# Shaping a minibinder against a worm PH domain

Our target was the PH domain of GTP exchange factor for ARFs 1, from Caenorhabditis elegans.

Target sequence: HAEREGWLFKQSSNPLFSGALSWKKRWFVLSENCLYYFDQMTDKEPKGIITLANVGIRKVEAPSRPFMFEIFSLSDGQIKACKTEQDGRLVEGRHSIYKICAVNDEDMRSWINAISR

The site combined strand residues Phe9, Trp23, Lys24, Lys25 and Cys101, a helical patch at Ala20 and Leu21, and loop residues including Phe17, Pro63 through Phe67, and Val103. Facing it was a 92-residue helical minibinder.

Starting sequence: NEEDDEDLTPEQREFRRLVQELDRLMDEIDQGPTIELLSAAISVIRRILRVADSTDFPPSQREAVEDYKDILRIWRDYREEKRDELEEEADQ

Backbone model:
Amino acid sequence: HAEREGWLFKQSSNPLFSGALSWKKRWFVLSENCLYYFDQMTDKEPKGIITLANVGIRKVEAPSRPFMFEIFSLSDGQIKACKTEQDGRLVEGRHSIYKICAVNDEDMRSWINAISR
Amino acid sequence: NEEDDEDLTPEQREFRRLVQELDRLMDEIDQGPTIELLSAAISVIRRILRVADSTDFPPSQREAVEDYKDILRIWRDYREEKRDELEEEADQ
């Protein structure tokens, strides 16, 4: 059973929507030291999986980034992750930082606390 | 850059332009937030929603339009939080 779940906005790598609107709403599920995210709540397969081993988490303090937090690698490498491409292929995630926006300050703090434990 | 514009529909080009304007405003906000800058960013987000809503986008992109309604609400709430903060600083 999920330790926490809810809608968050994850920074997208889609080149068509670069910049401030490269965010994508995902259903996030925290379970068993992994953070799963789905395009829709009803999807049976996750869009991506982030392994939370050797990661840190922190609030982003930029005035233009409301309620944003980052999951970053504590090592000098990429975060262990995988995601599904549009053609169905499972590929390794290539991010050293995942940037995620919550809907308000309380929601952000709750997610940070849940992931930190 | 012009080759990228050739591959986009007029609606996609306007959407991209508005996203670039929002990026510029976010940079300005990072240099010093003001209610005027936050309001300008909110206005740009609202215009993005109107362009996306009036355009016959694929179903996956229509779902993204719903996401930006949440983003607009988040930014409106954020501006009000900053308004209270800035007013308190001005009173000191």

Every structure and outcome here was computed, and none was checked by experiment. Each candidate made its swaps in the best binder so far, the incumbent, and was compared with it.

## 1. Positions 23, 30 and 78

We began with aspartate 23 to glycine, aspartate 30 to leucine and tyrosine 78 to phenylalanine. The old residues hydrogen-bonded to the target's Ala20, Ser64 and Pro63, respectively. Together, the swaps were predicted to reduce affinity sharply. No reliable complex emerged, perhaps because all three stripped away polar groups.

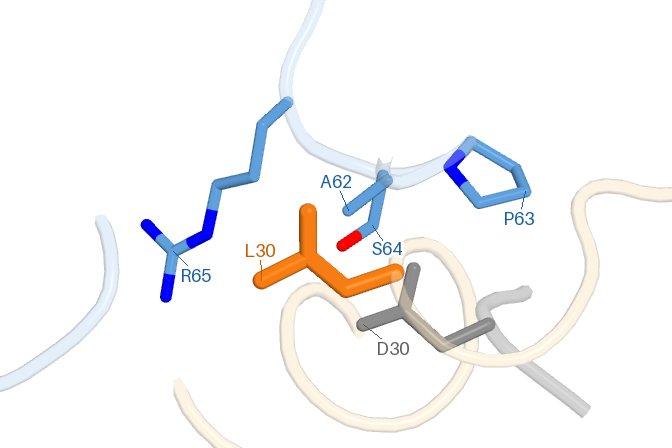
Aspartate 30 to leucine, overlaid on the earlier pose near the target's Ser64 and Arg65, with the old side chain gray, the new one orange and target residues blue. Only one of the repeated predictions is pictured each time, with dashes for its possible hydrogen bonds; some don't hold up in repeat predictions, and the text doesn't count them.

## 2. Positions 26, 48 and 70

Next came methionine 26 to arginine, isoleucine 48 to threonine and aspartate 70 to alanine. On the target, Met26 lay against Ala20, Ser64 and Arg65, Ile48 met Leu21, and Asp70 formed a salt bridge with Lys25. The incumbent was predicted to remain much the better binder. The candidate's placement was uncertain, but adding positive charge and removing negative charge plausibly suited this basic surface poorly.

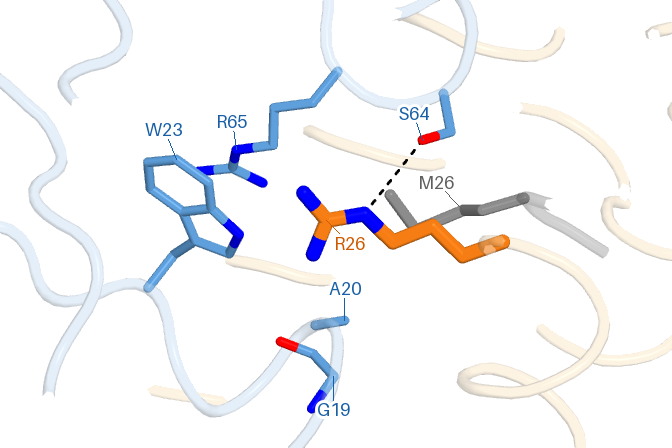
Methionine 26 to arginine, near the target's Ala20, Ser64 and Arg65.

## 3. Positions 8, 70 and 71

This candidate took leucine 8 to phenylalanine, aspartate 70 to serine and isoleucine 71 to asparagine. Leu8 had no lasting target contact; the other two rested on the target's Phe9, with Asp70 also pairing with its Lys25. Predicted association was strongly disfavored relative to the incumbent. Ser70 and Asn71 still reached that ring, but the salt bridge was gone, and a polar amide probably made a poor partner for an aromatic surface.

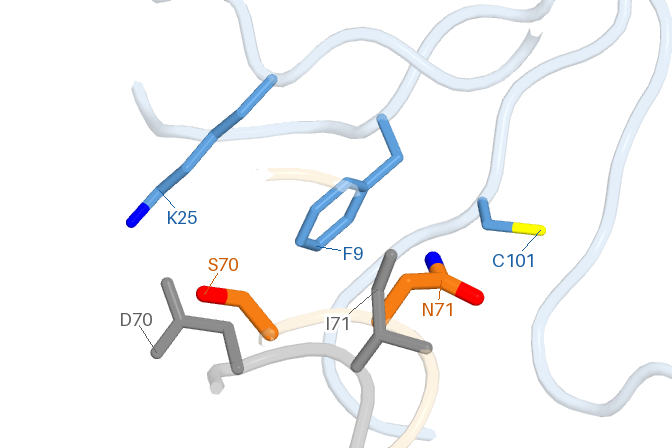
Isoleucine 71 to asparagine and aspartate 70 to serine, with the target's Phe9, Lys25 and Cys101.

## 4. Positions 22, 74 and 78

Here we had leucine 22 to valine, isoleucine 74 to phenylalanine and tyrosine 78 to leucine. On the target, Leu22 covered Ala20 and Leu21, Ile74 met Phe9, Phe67 and Val103, and Tyr78 met Pro63, Pro66 and Phe67. The modelled grip loosened greatly, leaving no trustworthy pose. All three residues stayed hydrophobic, so shape may have mattered as much as greasiness.

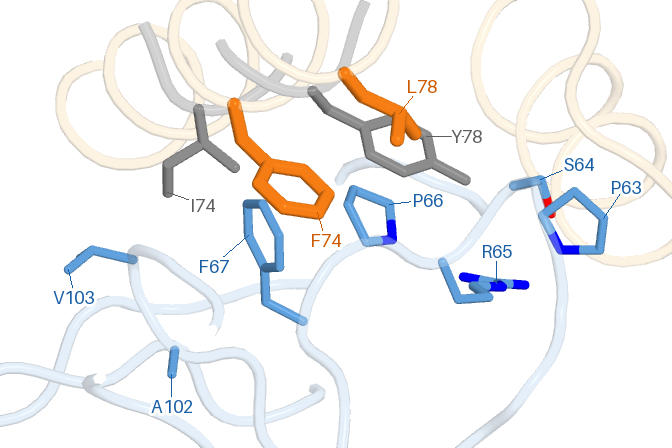
Isoleucine 74 to phenylalanine and tyrosine 78 to leucine, overlaid on the earlier pose near the target's Pro66, Phe67 and Val103.

## 5. Positions 65, 71 and 78

The swaps were valine 65 to alanine, isoleucine 71 to leucine and tyrosine 78 to histidine. Val65 had no steady partner, Ile71 touched the target's Phe9, and Tyr78 lay along the target's proline-containing loop, hydrogen-bonding to the Pro63 backbone. The set was predicted to enhance affinity, and it became the incumbent.

Leu71 now reached the target's Trp23 and Cys101 as well as Phe9. His78 gave up the target's Pro63 but kept Pro66 and Phe67, while Ala65 grazed its Phe17. Leucine, branching farther from the backbone than isoleucine, may have filled the hydrophobic patch better, although no swap was tested alone.

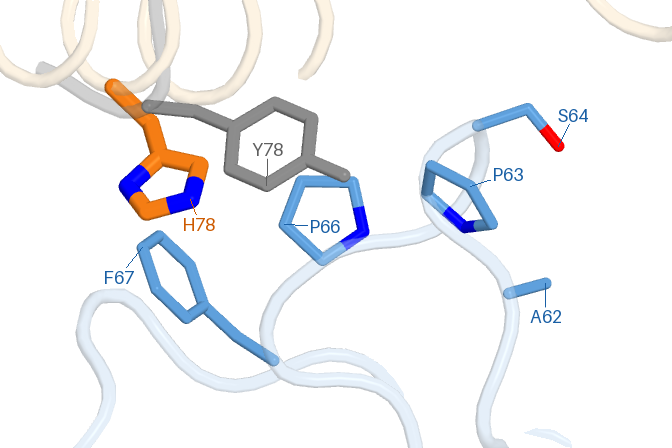
Tyrosine 78 to histidine, beside the target's Pro63, Pro66 and Phe67.

## 6. Positions 30, 64 and 67

Then came aspartate 30 to asparagine, alanine 64 to serine and aspartate 67 to asparagine. On the target, Asp30 now paired with Arg65, Ala64 brushed Trp23 and Lys24, and Asp67 met Lys24 and Lys25, hydrogen-bonding to the latter's backbone. The incumbent was expected to bind far better. The binder's Asn30 and Ser64 made hydrogen bonds to the target's Arg65 and Lys24, but the salt bridge and the backbone bond at position 67 disappeared. Neutral groups seemed poor substitutes for acids here.

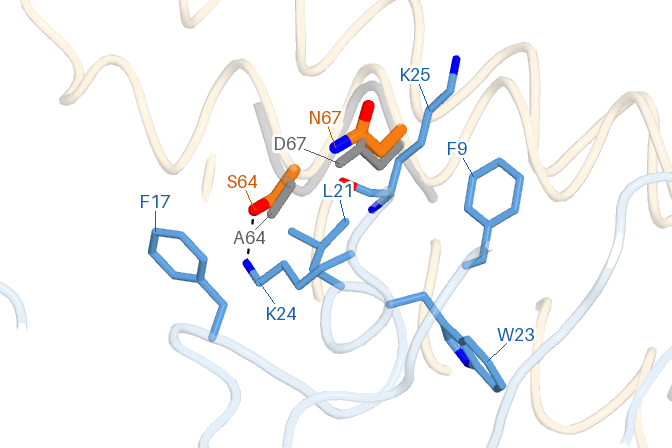
Aspartate 67 to asparagine and alanine 64 to serine, near the target's Trp23, Lys24 and Lys25.

## 7. Positions 33 and 67

This pair was proline 33 to arginine and aspartate 67 to valine. Pro33 sat against the target's Pro63 and Ser64, and Asp67 against its Lys24 and Lys25. Computed association fell far below the incumbent's, with no dependable placement. Valine's side chain could not accept a hydrogen bond, and losing proline may have relaxed the binder's loop.

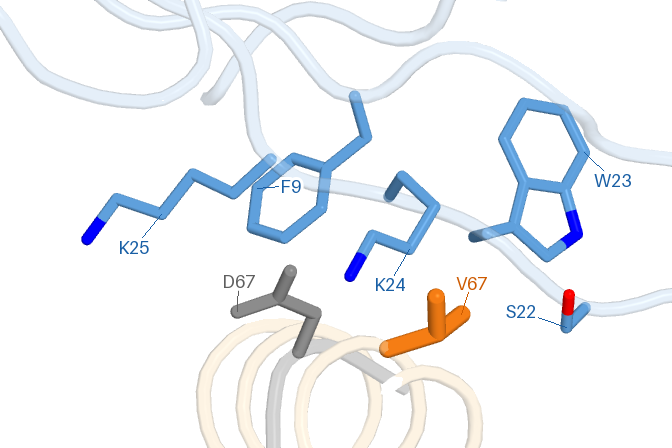
Aspartate 67 to valine, overlaid on the earlier pose near the target's Lys24 and Lys25.

## 8. Positions 26, 64 and 67

We moved to methionine 26 to aspartate, alanine 64 to valine and aspartate 67 to phenylalanine. On the target, Met26 now only skimmed Arg65, Ala64 brushed Trp23 and Lys24, and Asp67 bonded to the Lys25 backbone. The predicted hold weakened drastically, and the pose was unresolved. Extra bulk may have crowded the target's strand, and the acid facing its lysines was again missing.

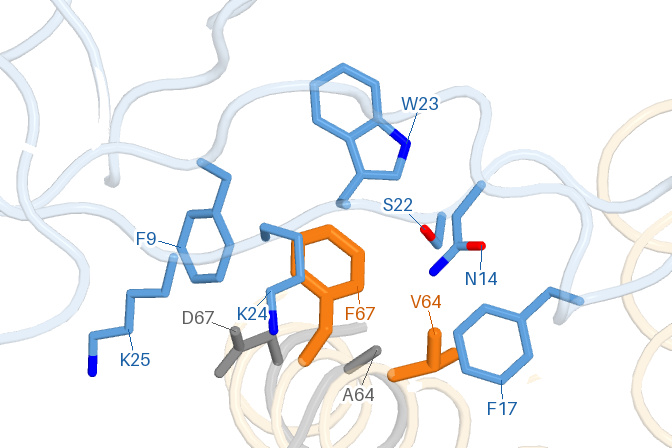
Aspartate 67 to phenylalanine and alanine 64 to valine, overlaid on the earlier pose near the target's Trp23, Lys24 and Lys25.

## 9. Positions 19 and 68

The swaps were valine 19 to tyrosine and tyrosine 68 to arginine, at residues touching the target's Phe17 and Trp23, respectively. They were predicted to cut affinity severely. Both new residues kept the same partners, so the contacts did not explain the drop. Placing a charge in hydrophobic surroundings was one possible cost.

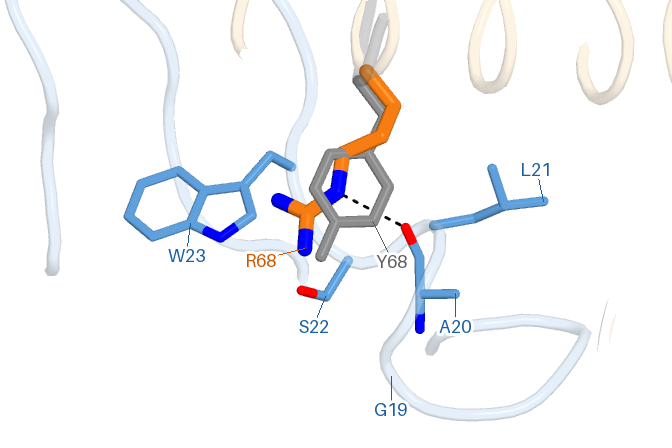
Tyrosine 68 to arginine, beside the target's Ala20, Leu21 and Trp23.

## 10. Positions 65 and 68

Next were alanine 65 to asparagine and tyrosine 68 to tryptophan. Ala65 lightly met the target's Phe17, and Tyr68 leaned on its Trp23. The incumbent stayed far ahead in predicted binding. The candidate found no convincing pose, possibly because both side chains grew where room was limited.

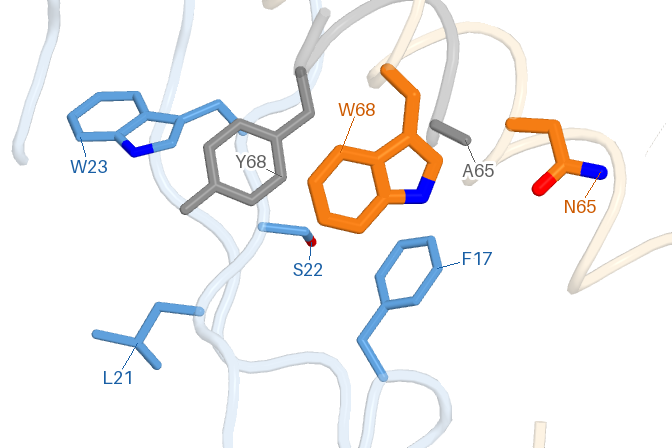
Tyrosine 68 to tryptophan and alanine 65 to asparagine, overlaid on the earlier pose near the target's Phe17, Leu21 and Trp23.

## 11. Positions 15, 26 and 70

This candidate carried phenylalanine 15 to glutamate, methionine 26 to arginine and aspartate 70 to arginine. The old residues touched the target's Phe17, Arg65 (faintly) and Phe9, respectively. Modelled association was heavily disfavored. Glu15 lost touch with the target, Arg26 met the target's Ala20, and Arg70 came close to its Lys25. Repulsion between those last two, along with the lost aromatic contact, probably contributed.

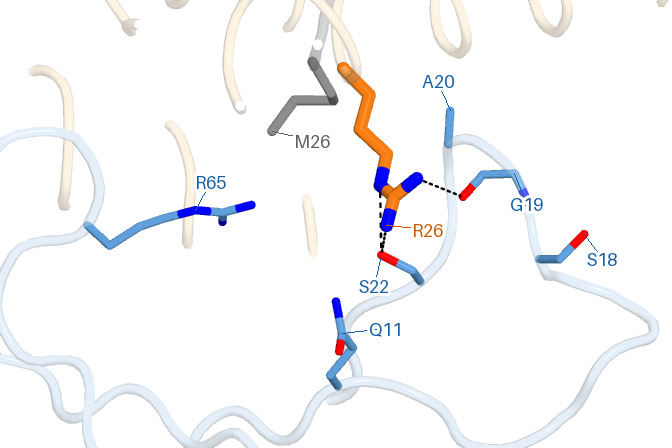
Methionine 26 to arginine, near the target's Gly19, Ala20 and Arg65.

## 12. Positions 23 and 70

Here the swaps were aspartate 23 to threonine and aspartate 70 to threonine, at residues resting on the target's Ala20 and Phe9. The predicted grip loosened. Thr23 only grazed its partner, while Thr70 kept its own, and the binder's Leu22 and Tyr68 even gained contacts. Removing two acids opposite a basic site may have outweighed those gains.

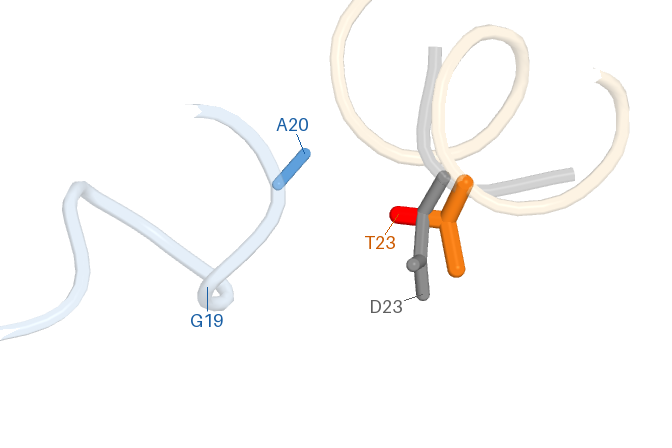
Aspartate 23 to threonine, beside the target's Gly19 and Ala20.

## 13. Positions 71 and 75

We came to leucine 71 to phenylalanine and tryptophan 75 to phenylalanine. On the target, Leu71 contacted Phe9, Trp23 and Cys101, while Trp75 covered Arg65, Pro66 and Cys101 and hydrogen-bonded to the Pro66 backbone. The pair was computed to reduce affinity greatly, and no credible complex formed. A rigid ring may not have fitted at 71, and phenylalanine at 75 lacked tryptophan's hydrogen-bond donor.

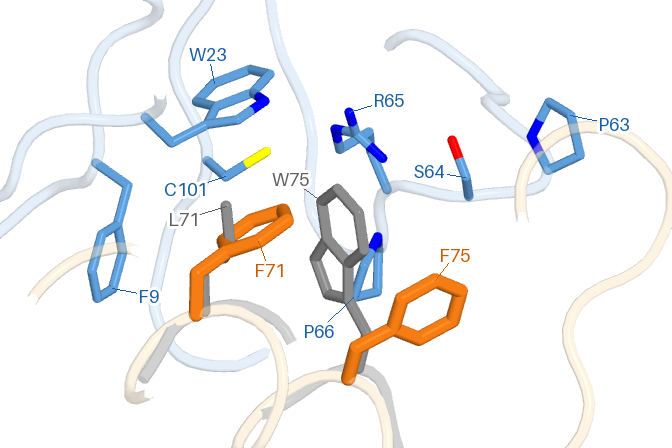
Leucine 71 to phenylalanine and tryptophan 75 to phenylalanine, near the target's Phe9, Trp23, Pro66 and Cys101.

## 14. Positions 19, 61 and 71

The swaps were valine 19 to methionine, glutamine 61 to lysine and leucine 71 to phenylalanine. On the target, Val19 met Phe17, Gln61 skimmed Leu16 and Phe17, and Leu71 occupied the patch between Phe9 and Trp23. The incumbent was predicted to bind much more strongly. The pose was again uncertain, and suspicion fell on the swap shared with the previous candidate, Phe71.

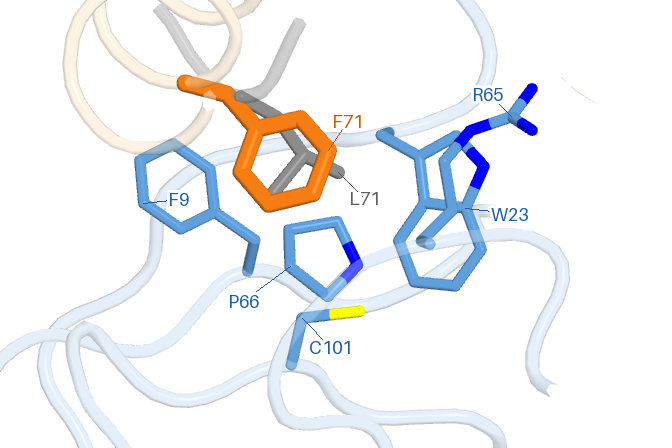
Leucine 71 to phenylalanine, with the target's Phe9, Trp23 and Cys101.

## 15. Positions 63 and 71

This pair was glutamate 63 to proline and leucine 71 to valine. Glu63 brushed the target's Lys24, and Leu71 spanned its Phe9, Trp23 and Cys101. Predicted association was far less favorable than the incumbent's. The binder shifted, Val71 kept only a faint touch on the target's Phe9, and Asp30 lost its salt bridge. Valine was probably too short, and proline may have distorted the third helix.

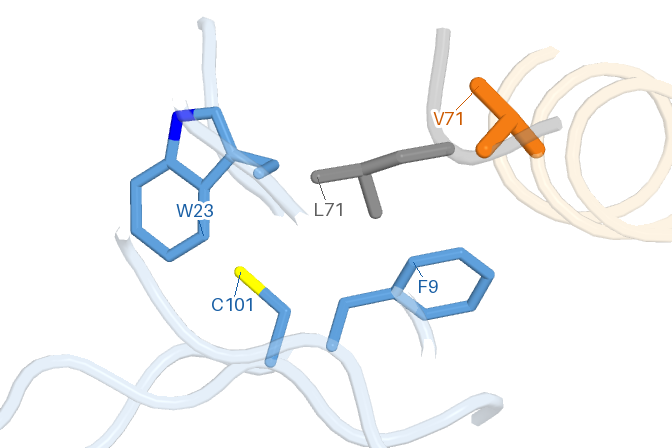
Leucine 71 to valine, with the target's Phe9, Trp23 and Cys101.

## 16. Positions 20, 26 and 77

Next came glutamine 20 to arginine, methionine 26 to glutamine and aspartate 77 to alanine. Only Met26 touched the target, lightly, at Arg65. The modelled hold slackened greatly, with no reliable placement. Such sparse contacts explained little, though methionine may have supported the binder's own fold, and the net charge had become less negative.

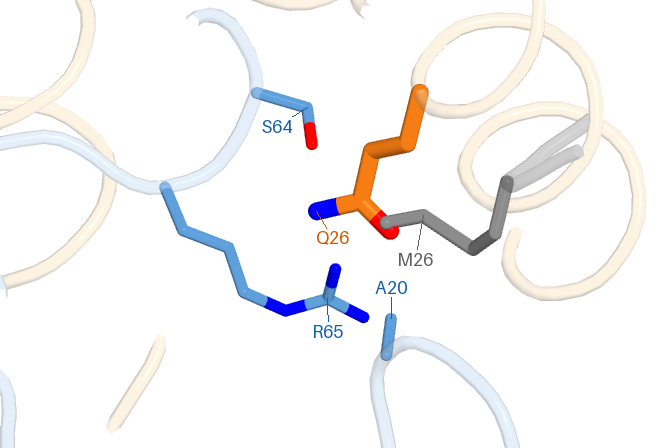
Methionine 26 to glutamine, near the target's Ala20, Ser64 and Arg65.

## 17. Positions 7 and 60

The swaps were aspartate 7 to glycine and serine 60 to glutamate. Asp7 lay in a loop without steady target contact, and Ser60 grazed the target's Lys24. The pair was predicted to raise affinity, and it became the incumbent.

Gly7 stayed clear of the interface, while Glu60 lightly reached the target's Phe17, Lys24 and Gln86. Elsewhere, Asp30 gained a hydrogen bond to the target's Ser64, and Leu22 and Tyr68 met its Ala20. A longer, acidic side chain near a lysine plausibly helped, though the swaps were not separated.

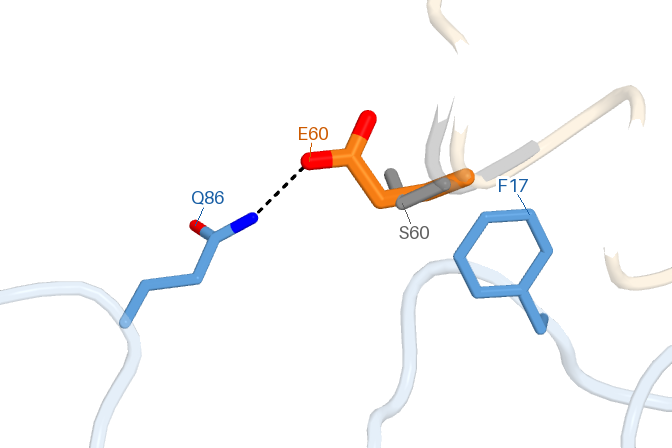
Serine 60 to glutamate, with the target's Phe17 and Gln86.

## 18. Positions 38, 54 and 68

Then came leucine 38 to tyrosine, serine 54 to arginine and tyrosine 68 to methionine. The first two, in the second helix, had no steady target partners, while Tyr68 lay against the target's Ala20 and Trp23. The incumbent was outperformed in predicted binding, and this candidate took its place.

Tyr38 added a hydrogen bond to the backbone of the target's Ser64, Arg54 made no lasting contact, and Met68 kept both partners. Flexible, uncharged methionine may have fitted where arginine and tryptophan had not, but the new hydrogen bond could equally have explained the gain.

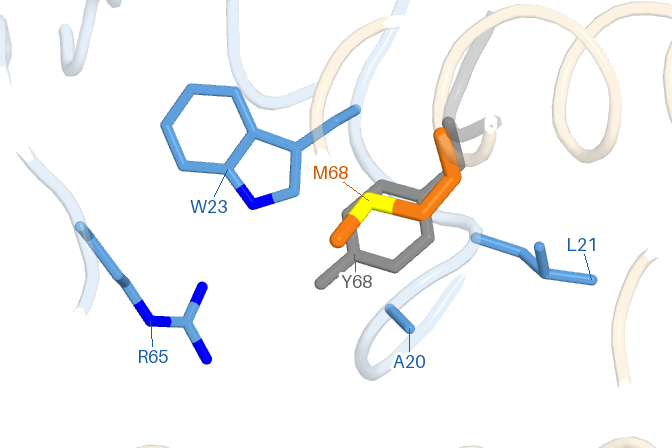
Tyrosine 68 to methionine, beside the target's Ala20, Leu21 and Trp23.

## 19. Positions 65, 70 and 78

This candidate carried alanine 65 to phenylalanine, aspartate 70 to methionine and histidine 78 to tyrosine. On the target, Ala65 brushed Leu21, Asp70 met Phe9 and paired with Lys25, and His78 covered Pro66 and Phe67. Computed association was disfavored relative to the incumbent. The pose shifted, and the binder's Phe65 found no steady partner. Met70 added the target's Val103, while Tyr78 lost its Phe67. The salt bridges from positions 30 and 70 both vanished, probably costing more than the new packing returned.

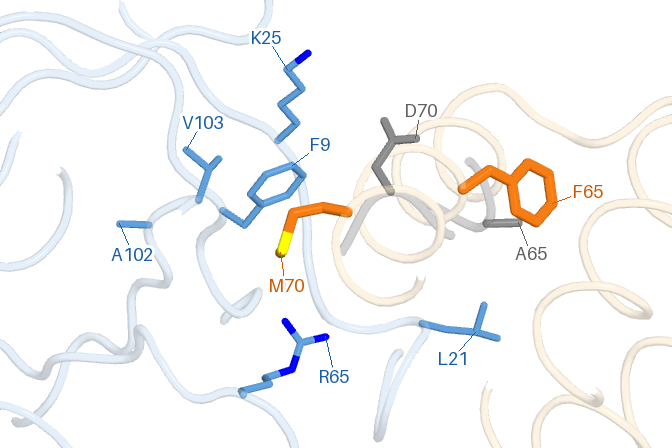
Aspartate 70 to methionine and alanine 65 to phenylalanine, near the target's Phe9, Leu21, Lys25 and Val103.

## What this target wanted

The best design was candidate 18, which also carried the swaps from candidates 5 and 17. Its interface was modelled with confidence, and its predicted binding was far better than the starting design's.

Final sequence: NEEDDEGLTPEQREFRRLVQELDRLMDEIDQGPTIELYSAAISVIRRILRVADRTDFPPEQREAAEDMKDLLRIWRDHREEKRDELEEEADQ

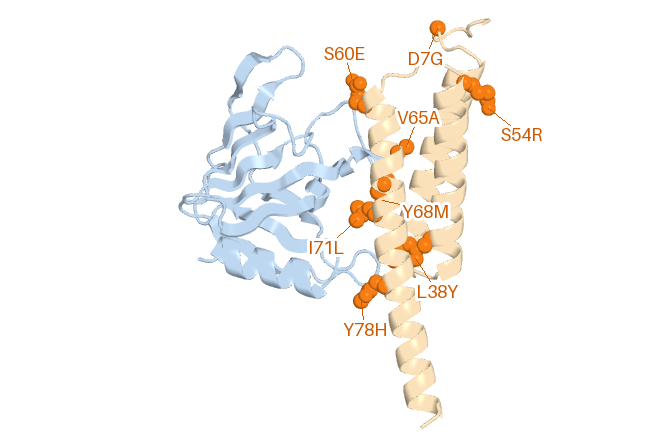
The whole final complex, with the target pale blue, the binder pale orange and side chains that differ from the start as orange spheres.

Because swaps came in groups, lessons about single positions remained inferences. The predictions favored a closely fitted hydrophobic face on the binder's third helix. Leu71 met the target's Phe9, Trp23 and Cys101, Met68 its Ala20 and Trp23, and Ile74 its Phe9, Phe67 and Val103. Trp75 and His78 lined the target's loop around Pro66, while Val19 and Leu22 in the first helix covered its Leu21.

Around that face, the predictions favored acids and hydrogen-bonding groups. Asp30 paired with the target's Arg65, Asp70 with its Lys25, and Glu60 bonded to its Gln86. Asp23, Tyr38 and Asp67 reached the target's backbone at Ala20, Ser64 and Lys25, respectively.

The predictions argued against neutralizing those aspartates, enlarging the alanines at binder positions 64 and 65, putting polar residues in place of Met26 or proline in the third helix, and placing positive charge near the target's Lys25. At binder position 71, they favored leucine over anything shorter, polar or aromatic.